# Mutating a minibinder against the protease HtpX

The surface that this binder covered on HtpX, a protease from Gammaproteobacteria, was mostly helical. Its central helix ran from an acidic patch, through a stretch of small hydrophobic side chains, to a histidine and a serine. A second helix and a loop bearing an isoleucine bordered the site.

Target sequence: MSKWMALRSVGGEVIEQPRNERERWLVNTVATQARQAGIAMPQVAIYHAPDINAFATGARRDASLVAVSTGLLQNMSPDEAEAVIAHEISHIANGDMVP

Starting minibinder, 80 residues: SLEEVERELAELVRKYRGEGNRDAAAAATVFQAYVAAYLAGIIPAEQVERWLEKNRERLRRLSPELERLYRRAEEALAAQ

Structure prediction before any mutation:
């Protein structure tokens, strides 16, 4: 499955249960935006990279994943991070995930 | 149009990352994200306008391309 290959390639880790405020915020943000976009809740992952980046991947709108870099979480205000994540949610909603 | 602005920003992100221009790449990434999220109906126009206002000087300083796209985005949003 291409979402697992993409996540593995960056060494990312899915958040099963949020362990801190950053993870809780991220999961809640994705949940809110998925609801607004009318899609199923994607899996949420974090990966270590200095660049401000995020990506969405998966075979279907109901089996998708959103991953964000630590550079994004460390360097952006909450509002800016929300916008970047919303952009990835729109890819899932439109079915244009996976490069 | 805002669709064109979004596409040009995606191109600039790739360009600035390739050049090692971290500040311009970061600004272009966020700018693109606001426009794309608005086009997708996830955030309102007001949220894009506020970000553009706060970042006007930053975009102007970073590149002429970002300044031109800032102005085009403002015009497109005002026409709605």
């Amino acid at each position: 499955m291409s979402k697992w290959m993409a996540l593995r390639s960056v060494g990312g880790e899915v958040i099963e249960q949020p362990r801190n405020e950053r993870e809780r915020w991220l999961v809640n943000t994705v949940a809110t935006q998925a609801r607004q976009a009318g899609i199923a809740m994607p899996q949420v992952a974090i990966y270590h990279a200095p660049d401000i980046n995020a990506f969405a991947t998966g075979a279907r709108r109901d089996a998708s994943l959103v991953a964000v870099s630590t550079g994004l979480l460390q360097n952006m205000s909450p509002d800016e991070a929300e916008a970047v994540i919303a952009h990835e949610i729109s890819h899932i909603a439109n079915g244009d995930m996976v490069p | 149009s805002l669709e064109e602005v979004e596409r040009e920003l995606a191109e600039l992100v790739r360009k600035y990352r390739g050049e090692g221009n971290r500040d311009a790449a970061a600004a272009a990434t966020v700018f693109q994200a606001y426009v794309a999220a608005y086009l997708a109906g996830i955030i309102p126009a007001e949220q894009v306008e506020r970000w553009l206002e706060k970042n006007r000087e930053r975009l102007r300083r970073l590149s002429p391309e970002l300044e031109r796209l800032y102005r085009r985005a403002e015009e497109a949003l005002a026409a709605q």

Every structure and every change in binding described here came from computation, not measurement.

In the starting model, the binder's second helix lay against the target's central helix. Binder Val30 rested on target Met76 and Glu80, binder Ala33 on target Ala83 and Val84, and binder Gln32 and Ala36 on target His87. The binder's Tyr34 and Trp51 made hydrogen bonds at the acidic patch, and its Arg17 made one to the backbone of target Ile52. In each round, a script mutated the running best, beginning with this design, and only mutations that improved the prediction were carried forward.

Round 1. The affinity predicted for A33Y trailed that of the running best by a wide margin. Binder Ala33 had fitted its methyl group against target Ala83 and Val84, whereas the tyrosine variant could not be placed on the target with confidence. The space between the helices was probably too tight for an aromatic ring.

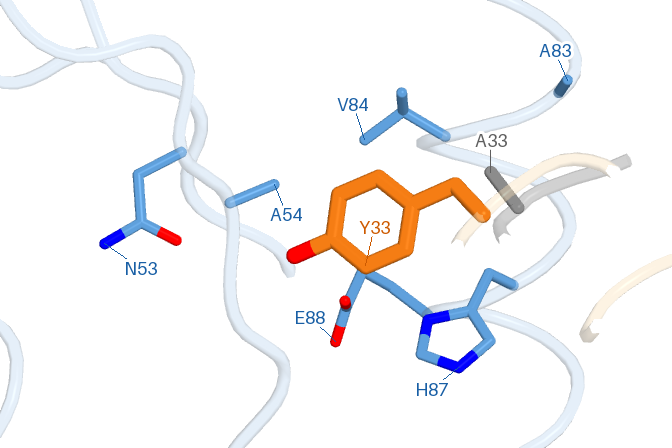
A33Y near target Ala83, Val84 and His87, with the old side chain in gray, the new one in orange and target residues in blue. Throughout, dashed lines are the polar contacts of just the one model drawn; the description keeps to bonds found in a majority of the models.

Round 2. A40K was evaluated for its effect on binding, and the prediction was strongly unfavorable. Binder Ala40, late in the second helix, had only grazed target Ser90, yet with lysine no reliable bound arrangement emerged. A long, charged side chain may have been hard to accommodate there.

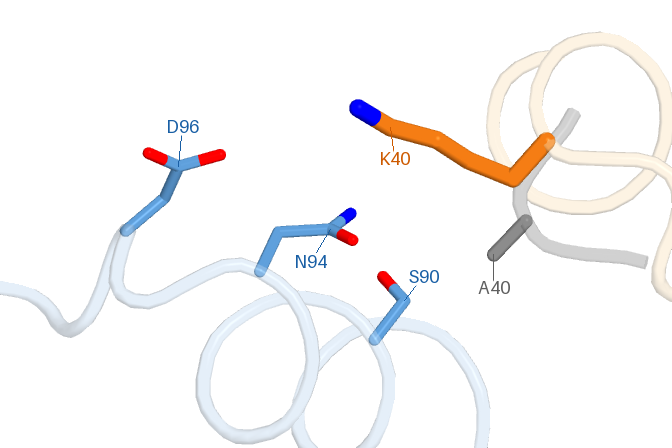
A40K beside target Ser90, Asn94 and Asp96.

Round 3. Following Q32Y, the complex was predicted to be less stable. Binder Gln32 had lain against target His87, and the tyrosine left the binder's placement uncertain. A rigid ring perhaps could not follow the histidine's surface as the flexible glutamine had.

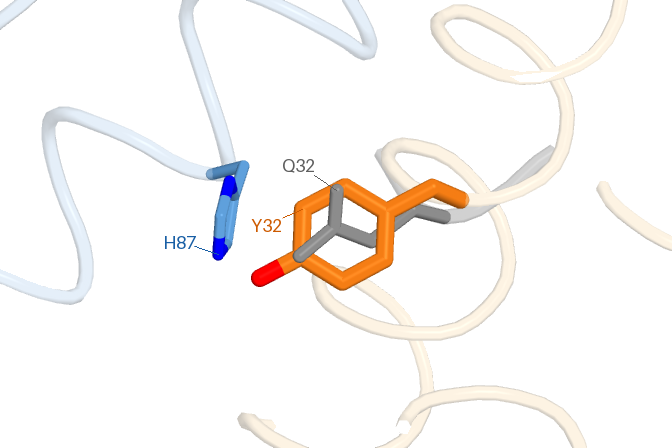
Q32Y beside target His87.

Round 4. Predicted affinity stayed about level with N21D. Neither asparagine nor aspartate at this binder loop position kept a consistent contact with the target, which probably explained why the added charge mattered little. The mutation was not kept.

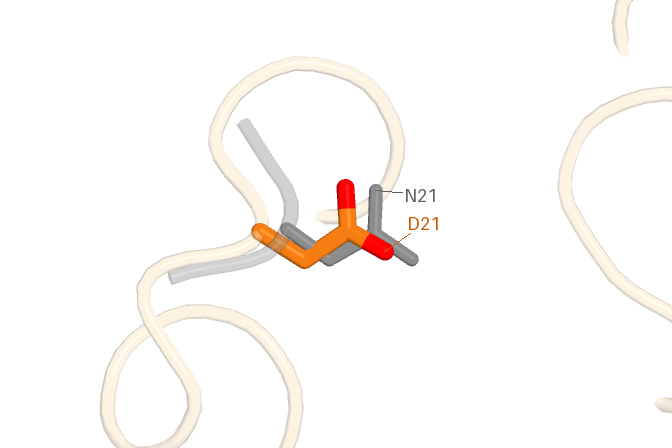
N21D, with no target residue near enough to be drawn.

Round 5. For this binder, I42L was roughly neutral for predicted binding. Ile42, in the loop after the binder's second helix, had leaned on target Ala86 and Ser90, while leucine met target Gln36 and Ala86. Binder Ala26 also gained contact with target Ile52. One hydrophobic fit seemed to replace another, and isoleucine stayed.

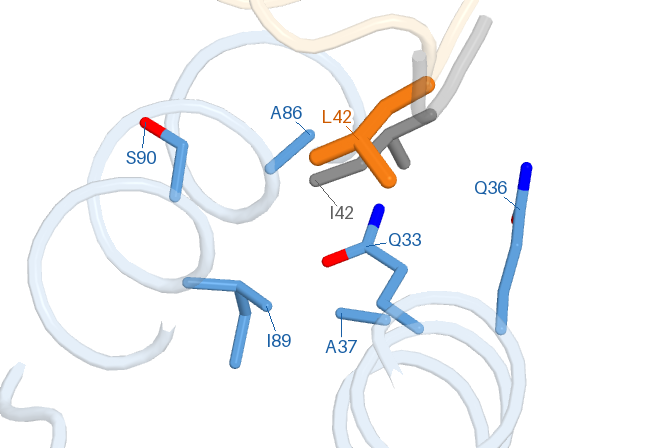
I42L among target Gln36, Ala86, Ile89 and Ser90.

Round 6. The computed affinity with A33Q fell far short of the running best. The snug fit of binder Ala33 on target Ala83 and Val84 gave way to a complex that could not be modelled confidently. Since flexible glutamine fared like tyrosine, size was the likely problem.

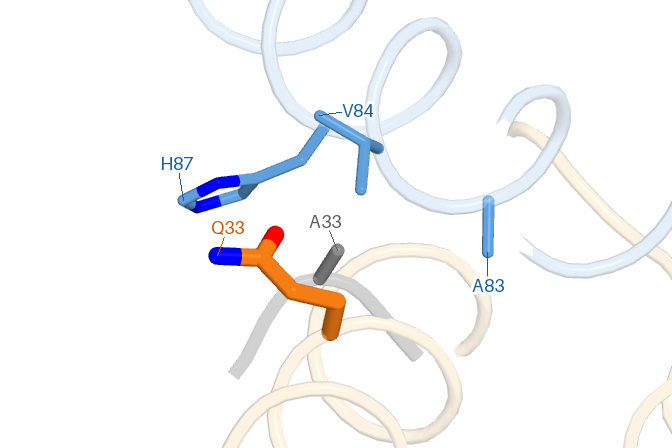
A33Q facing target Ala83, Val84 and His87.

Round 7. When Y34F was assessed for binding, the prediction was favorable, and it entered the running best. Removing the hydroxyl of binder Tyr34 cost a hydrogen bond to the backbone of target Asp79, but the ring stayed against target Glu80 and Ala83. That bond may not have repaid the cost of taking the hydroxyl out of water.

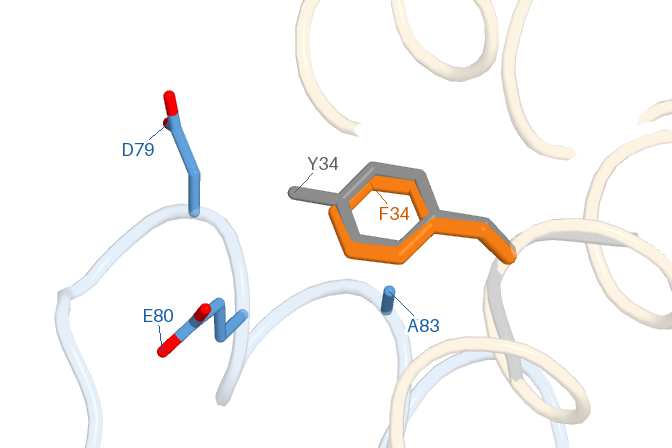
Y34F beside target Asp79, Glu80 and Ala83.

Round 8. After A37G, the modelled complex was more stable, and the mutation was kept. Binder Ala37 had brushed target Ala83, Ala86 and His87, of which glycine brushed only Ala86. Binder Ile43 settled onto target Ala86, while binder Arg17 lost its hydrogen bond to target Ile52 and binder Ile42 left target Ser90. Removing a methyl group plausibly let the helix and following loop seat differently.

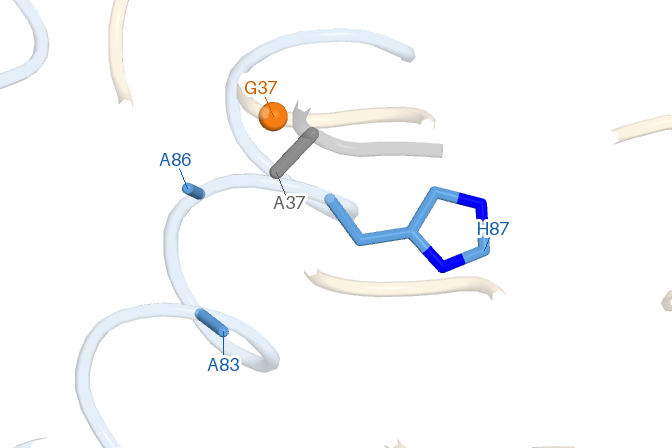
A37G opposite target Ala83, Ala86 and His87.

Round 9. Predicted affinity went down with F34M+I42S. Binder Met34 kept the ring's contacts with target Glu80 and Ala83. Binder Ile42, however, had by now nestled among target Gln33, Ala37, Ala86 and Ile89, and serine held none of them. Binder Ile43 also left target Ala86. Lost hydrophobic packing may have outweighed new contacts, including a salt bridge from binder Arg22 to target Asp51, though neither mutation was tested alone.

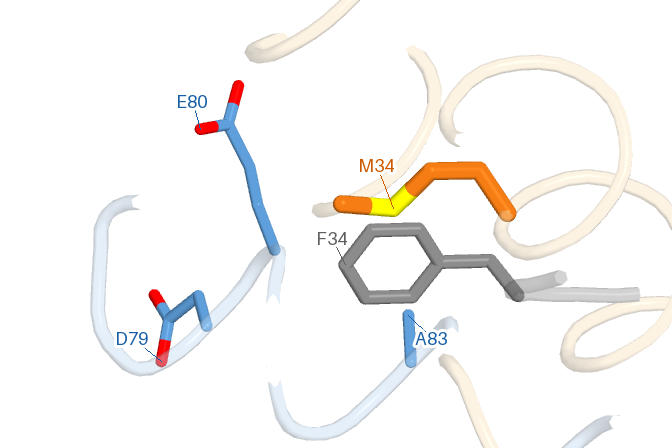
F34M near target Asp79, Glu80 and Ala83.

Round 10. In this design, Q47R was predicted to hinder binding. Gln47, in the binder's third helix, had scarcely reached target Asp79 and Glu82. Arginine formed salt bridges with both and a hydrogen bond to that aspartate's backbone, but binder Ile42 lost target Gln33 and Ile89. Salt bridges at a surface compete with water, so they may have offered little in return.

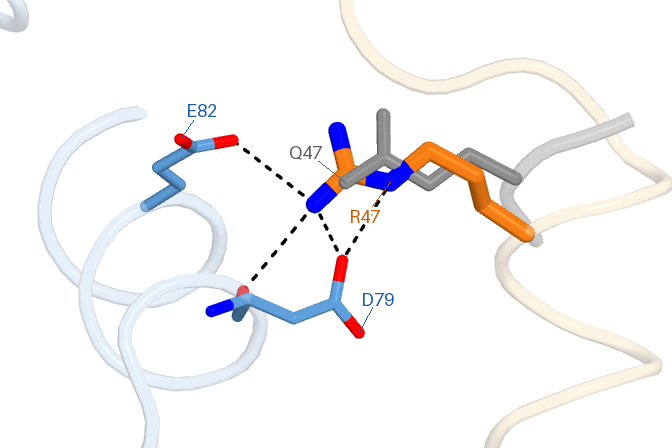
Q47R beside target Asp79 and Glu82.

Round 11. The affinity expected from Q32H lagged far behind that of the running best. Binder His32 still lay on target His87, and binder Ile42 gained target Ser90, so the contacts did not explain the drop. Both rings tried at this position had fared worse than glutamine.

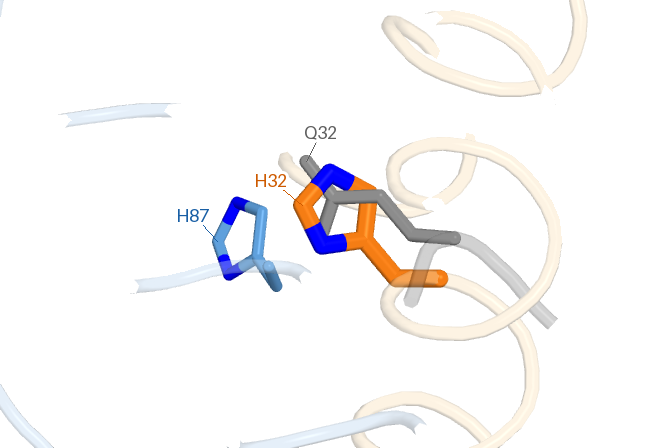
Q32H next to target His87.

Round 12. A33G was evaluated for binding, and the computed verdict was favorable, so it joined the running best. Where binder Ala33 had pressed on target Ala83 and Val84, glycine only skimmed them and target His87. Binder Thr29 now reached target Val84, and binder Arg17 regained its hydrogen bond to the backbone of target Ile52. Having no side chain here probably let neighboring residues sit closer, consistent with the poor showing of tyrosine and glutamine.

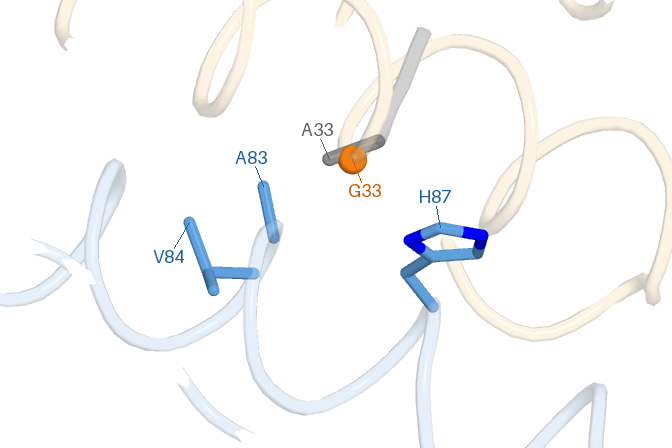
A33G facing target Ala83, Val84 and His87.

Round 13. Following Q47R, now on the design carrying A33G, the complex was predicted to be about equally stable. Arginine again turned glutamine's faint contacts with target Asp79 and Glu82 into salt bridges, and binder Phe34 gained target Asp79. This time binder Ile42 kept its packing, which may explain the milder result. Glutamine was retained.

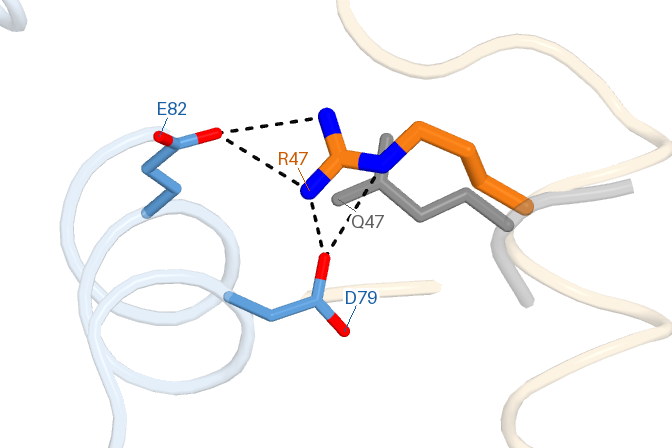
Q47R with target Asp79 and Glu82.

Round 14. Computed affinity was essentially flat with I43V. Binder loop residue Ile43 had rested on target Ala83 and Ala86, which the shorter valine only just reached. The extra carbon apparently contributed little, and the running best was unchanged.

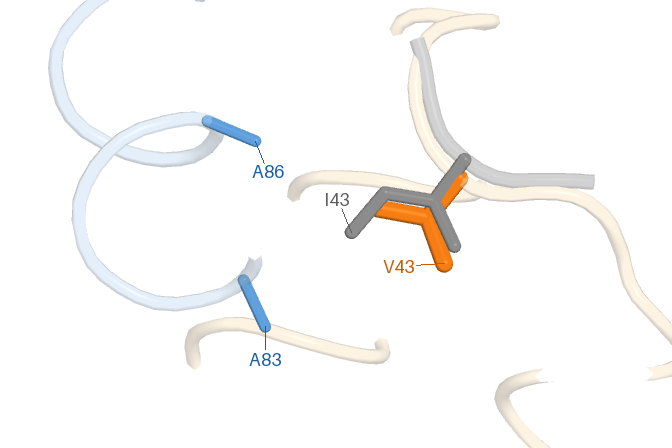
I43V near target Ala83 and Ala86.

Round 15. For this binder, F34R greatly hindered predicted binding. Arginine kept the phenylalanine's contact with target Ala83 and made a salt bridge and a backbone hydrogen bond with target Asp79, but no longer covered target Glu80. Binder Trp51 lost its hydrogen bond to that glutamate, and binder Ile43 lost target Ala83 and Ala86. The ring seemed to support the surrounding interface in a way that a complementary charge could not.

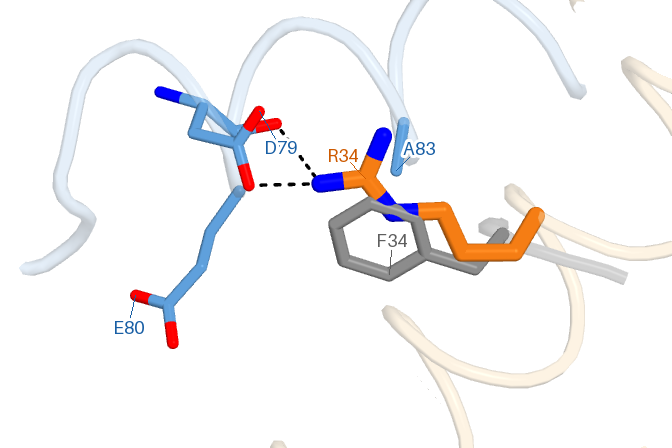
F34R beside target Asp79, Glu80 and Ala83.

Round 16. The predicted affinity conferred by A26V+V30A exceeded that of the running best, and both mutations were carried forward. In the binder's second helix, Val26 sat against target Ile52, which alanine had hardly reached. One turn along, binder Ala30 kept valine's contact with target Glu80 but gave up target Met76. Shifting bulk along the helix may have matched the surface better, although neither mutation could be credited separately.

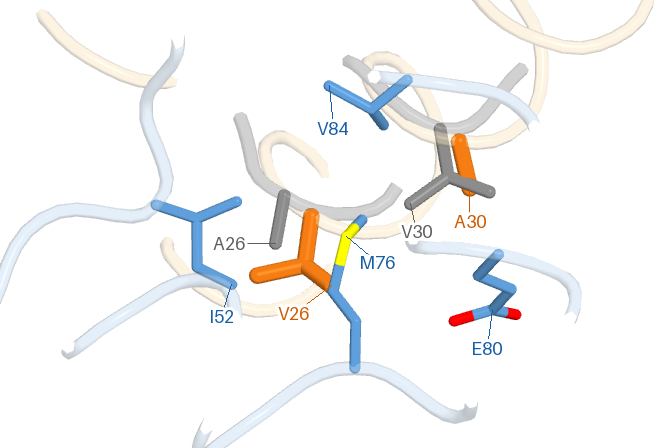
A26V+V30A with target Ile52, Met76, Glu80 and Val84.

Round 17. G33M+F34T was assessed for binding, and the prediction was strongly unfavorable. Binder Met33 pressed on target Ala83, Val84 and His87, which glycine had skimmed. Binder Thr34 lost the ring's packing on target Asp79 and Glu80 and merely grazed target Ala83. Despite gains elsewhere, binder Thr29, Gln32 and Ala40 lost contact with target Val84, His87 and Ser90, respectively. Methionine may have wedged the helices apart, but its effect could not be separated from the loss of the ring.

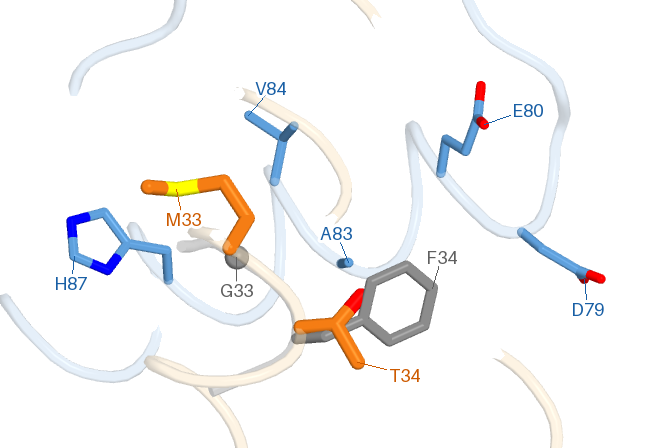
G33M+F34T along target Asp79, Glu80, Ala83, Val84 and His87.

Round 18. With I42L tried again, the modelled complex was about as stable as the running best. Leucine kept the contacts of binder Ile42 with target Gln33, Ala37, Ala86 and Ile89 and added target Gln36. This patch appeared to accept either branched hydrophobic side chain, and isoleucine remained.

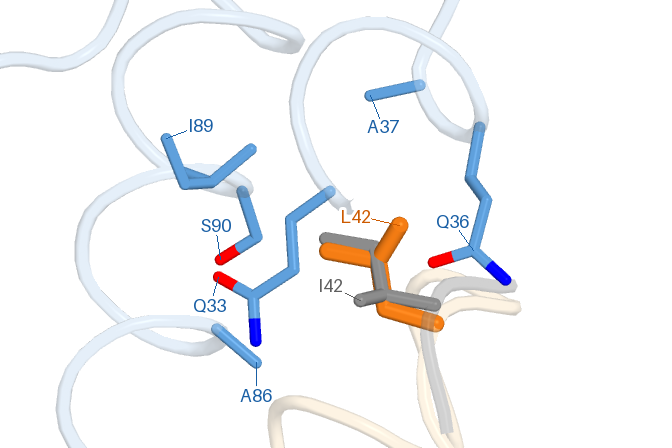
I42L among target Gln33, Gln36, Ala37, Ala86 and Ile89.

The best design overall carried A26V+V30A+A33G+Y34F+A37G. It was predicted to bind far better than the starting design, and its interface was modelled with confidence.

Final sequence: SLEEVERELAELVRKYRGEGNRDAAVAATAFQGFVAGYLAGIIPAEQVERWLEKNRERLRRLSPELERLYRRAEEALAAQ

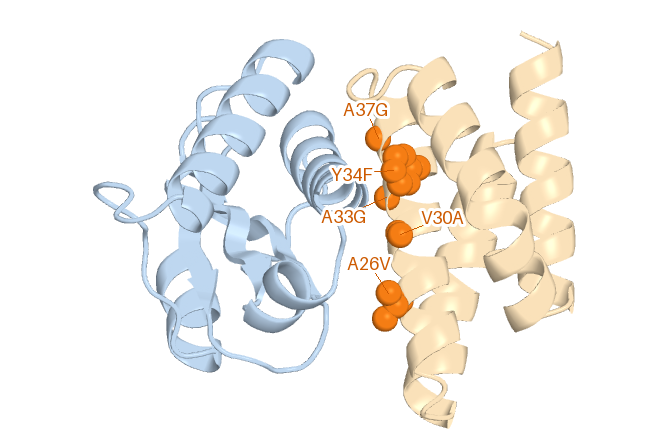
The whole final complex, with the target in pale blue, the binder in pale orange and side chains that differ from the start as orange spheres.

Against this target, the predictions favored a binder helix with very little bulk facing target Ala83, Val84, Ala86 and His87. Glycine did best at binder positions 33 and 37, even though it usually costs a helix some stability. Around that flat center, they favored phenylalanine at binder position 34 over target Asp79, Glu80 and Ala83, glutamine at 32 against target His87, and alanine at 40 by target Ser90. They also favored binder Val26, on target Ile52, together with binder Ala30.

In the binder's loop, isoleucine or leucine served at position 42, and isoleucine or valine at 43. The final model also had polar links from binder Arg17 to the backbone of target Ile52 and from binder Trp51 and Arg58 to target Glu80, though no mutation tested their value.

The predictions argued against bulk at binder position 33, tyrosine or histidine at 32, lysine at 40 and arginine at 34. Salt bridges from position 47 to the acidic patch brought no predicted gain. What the predictions favored most was a close fit, with small residues at the center and hydrophobic packing on either side.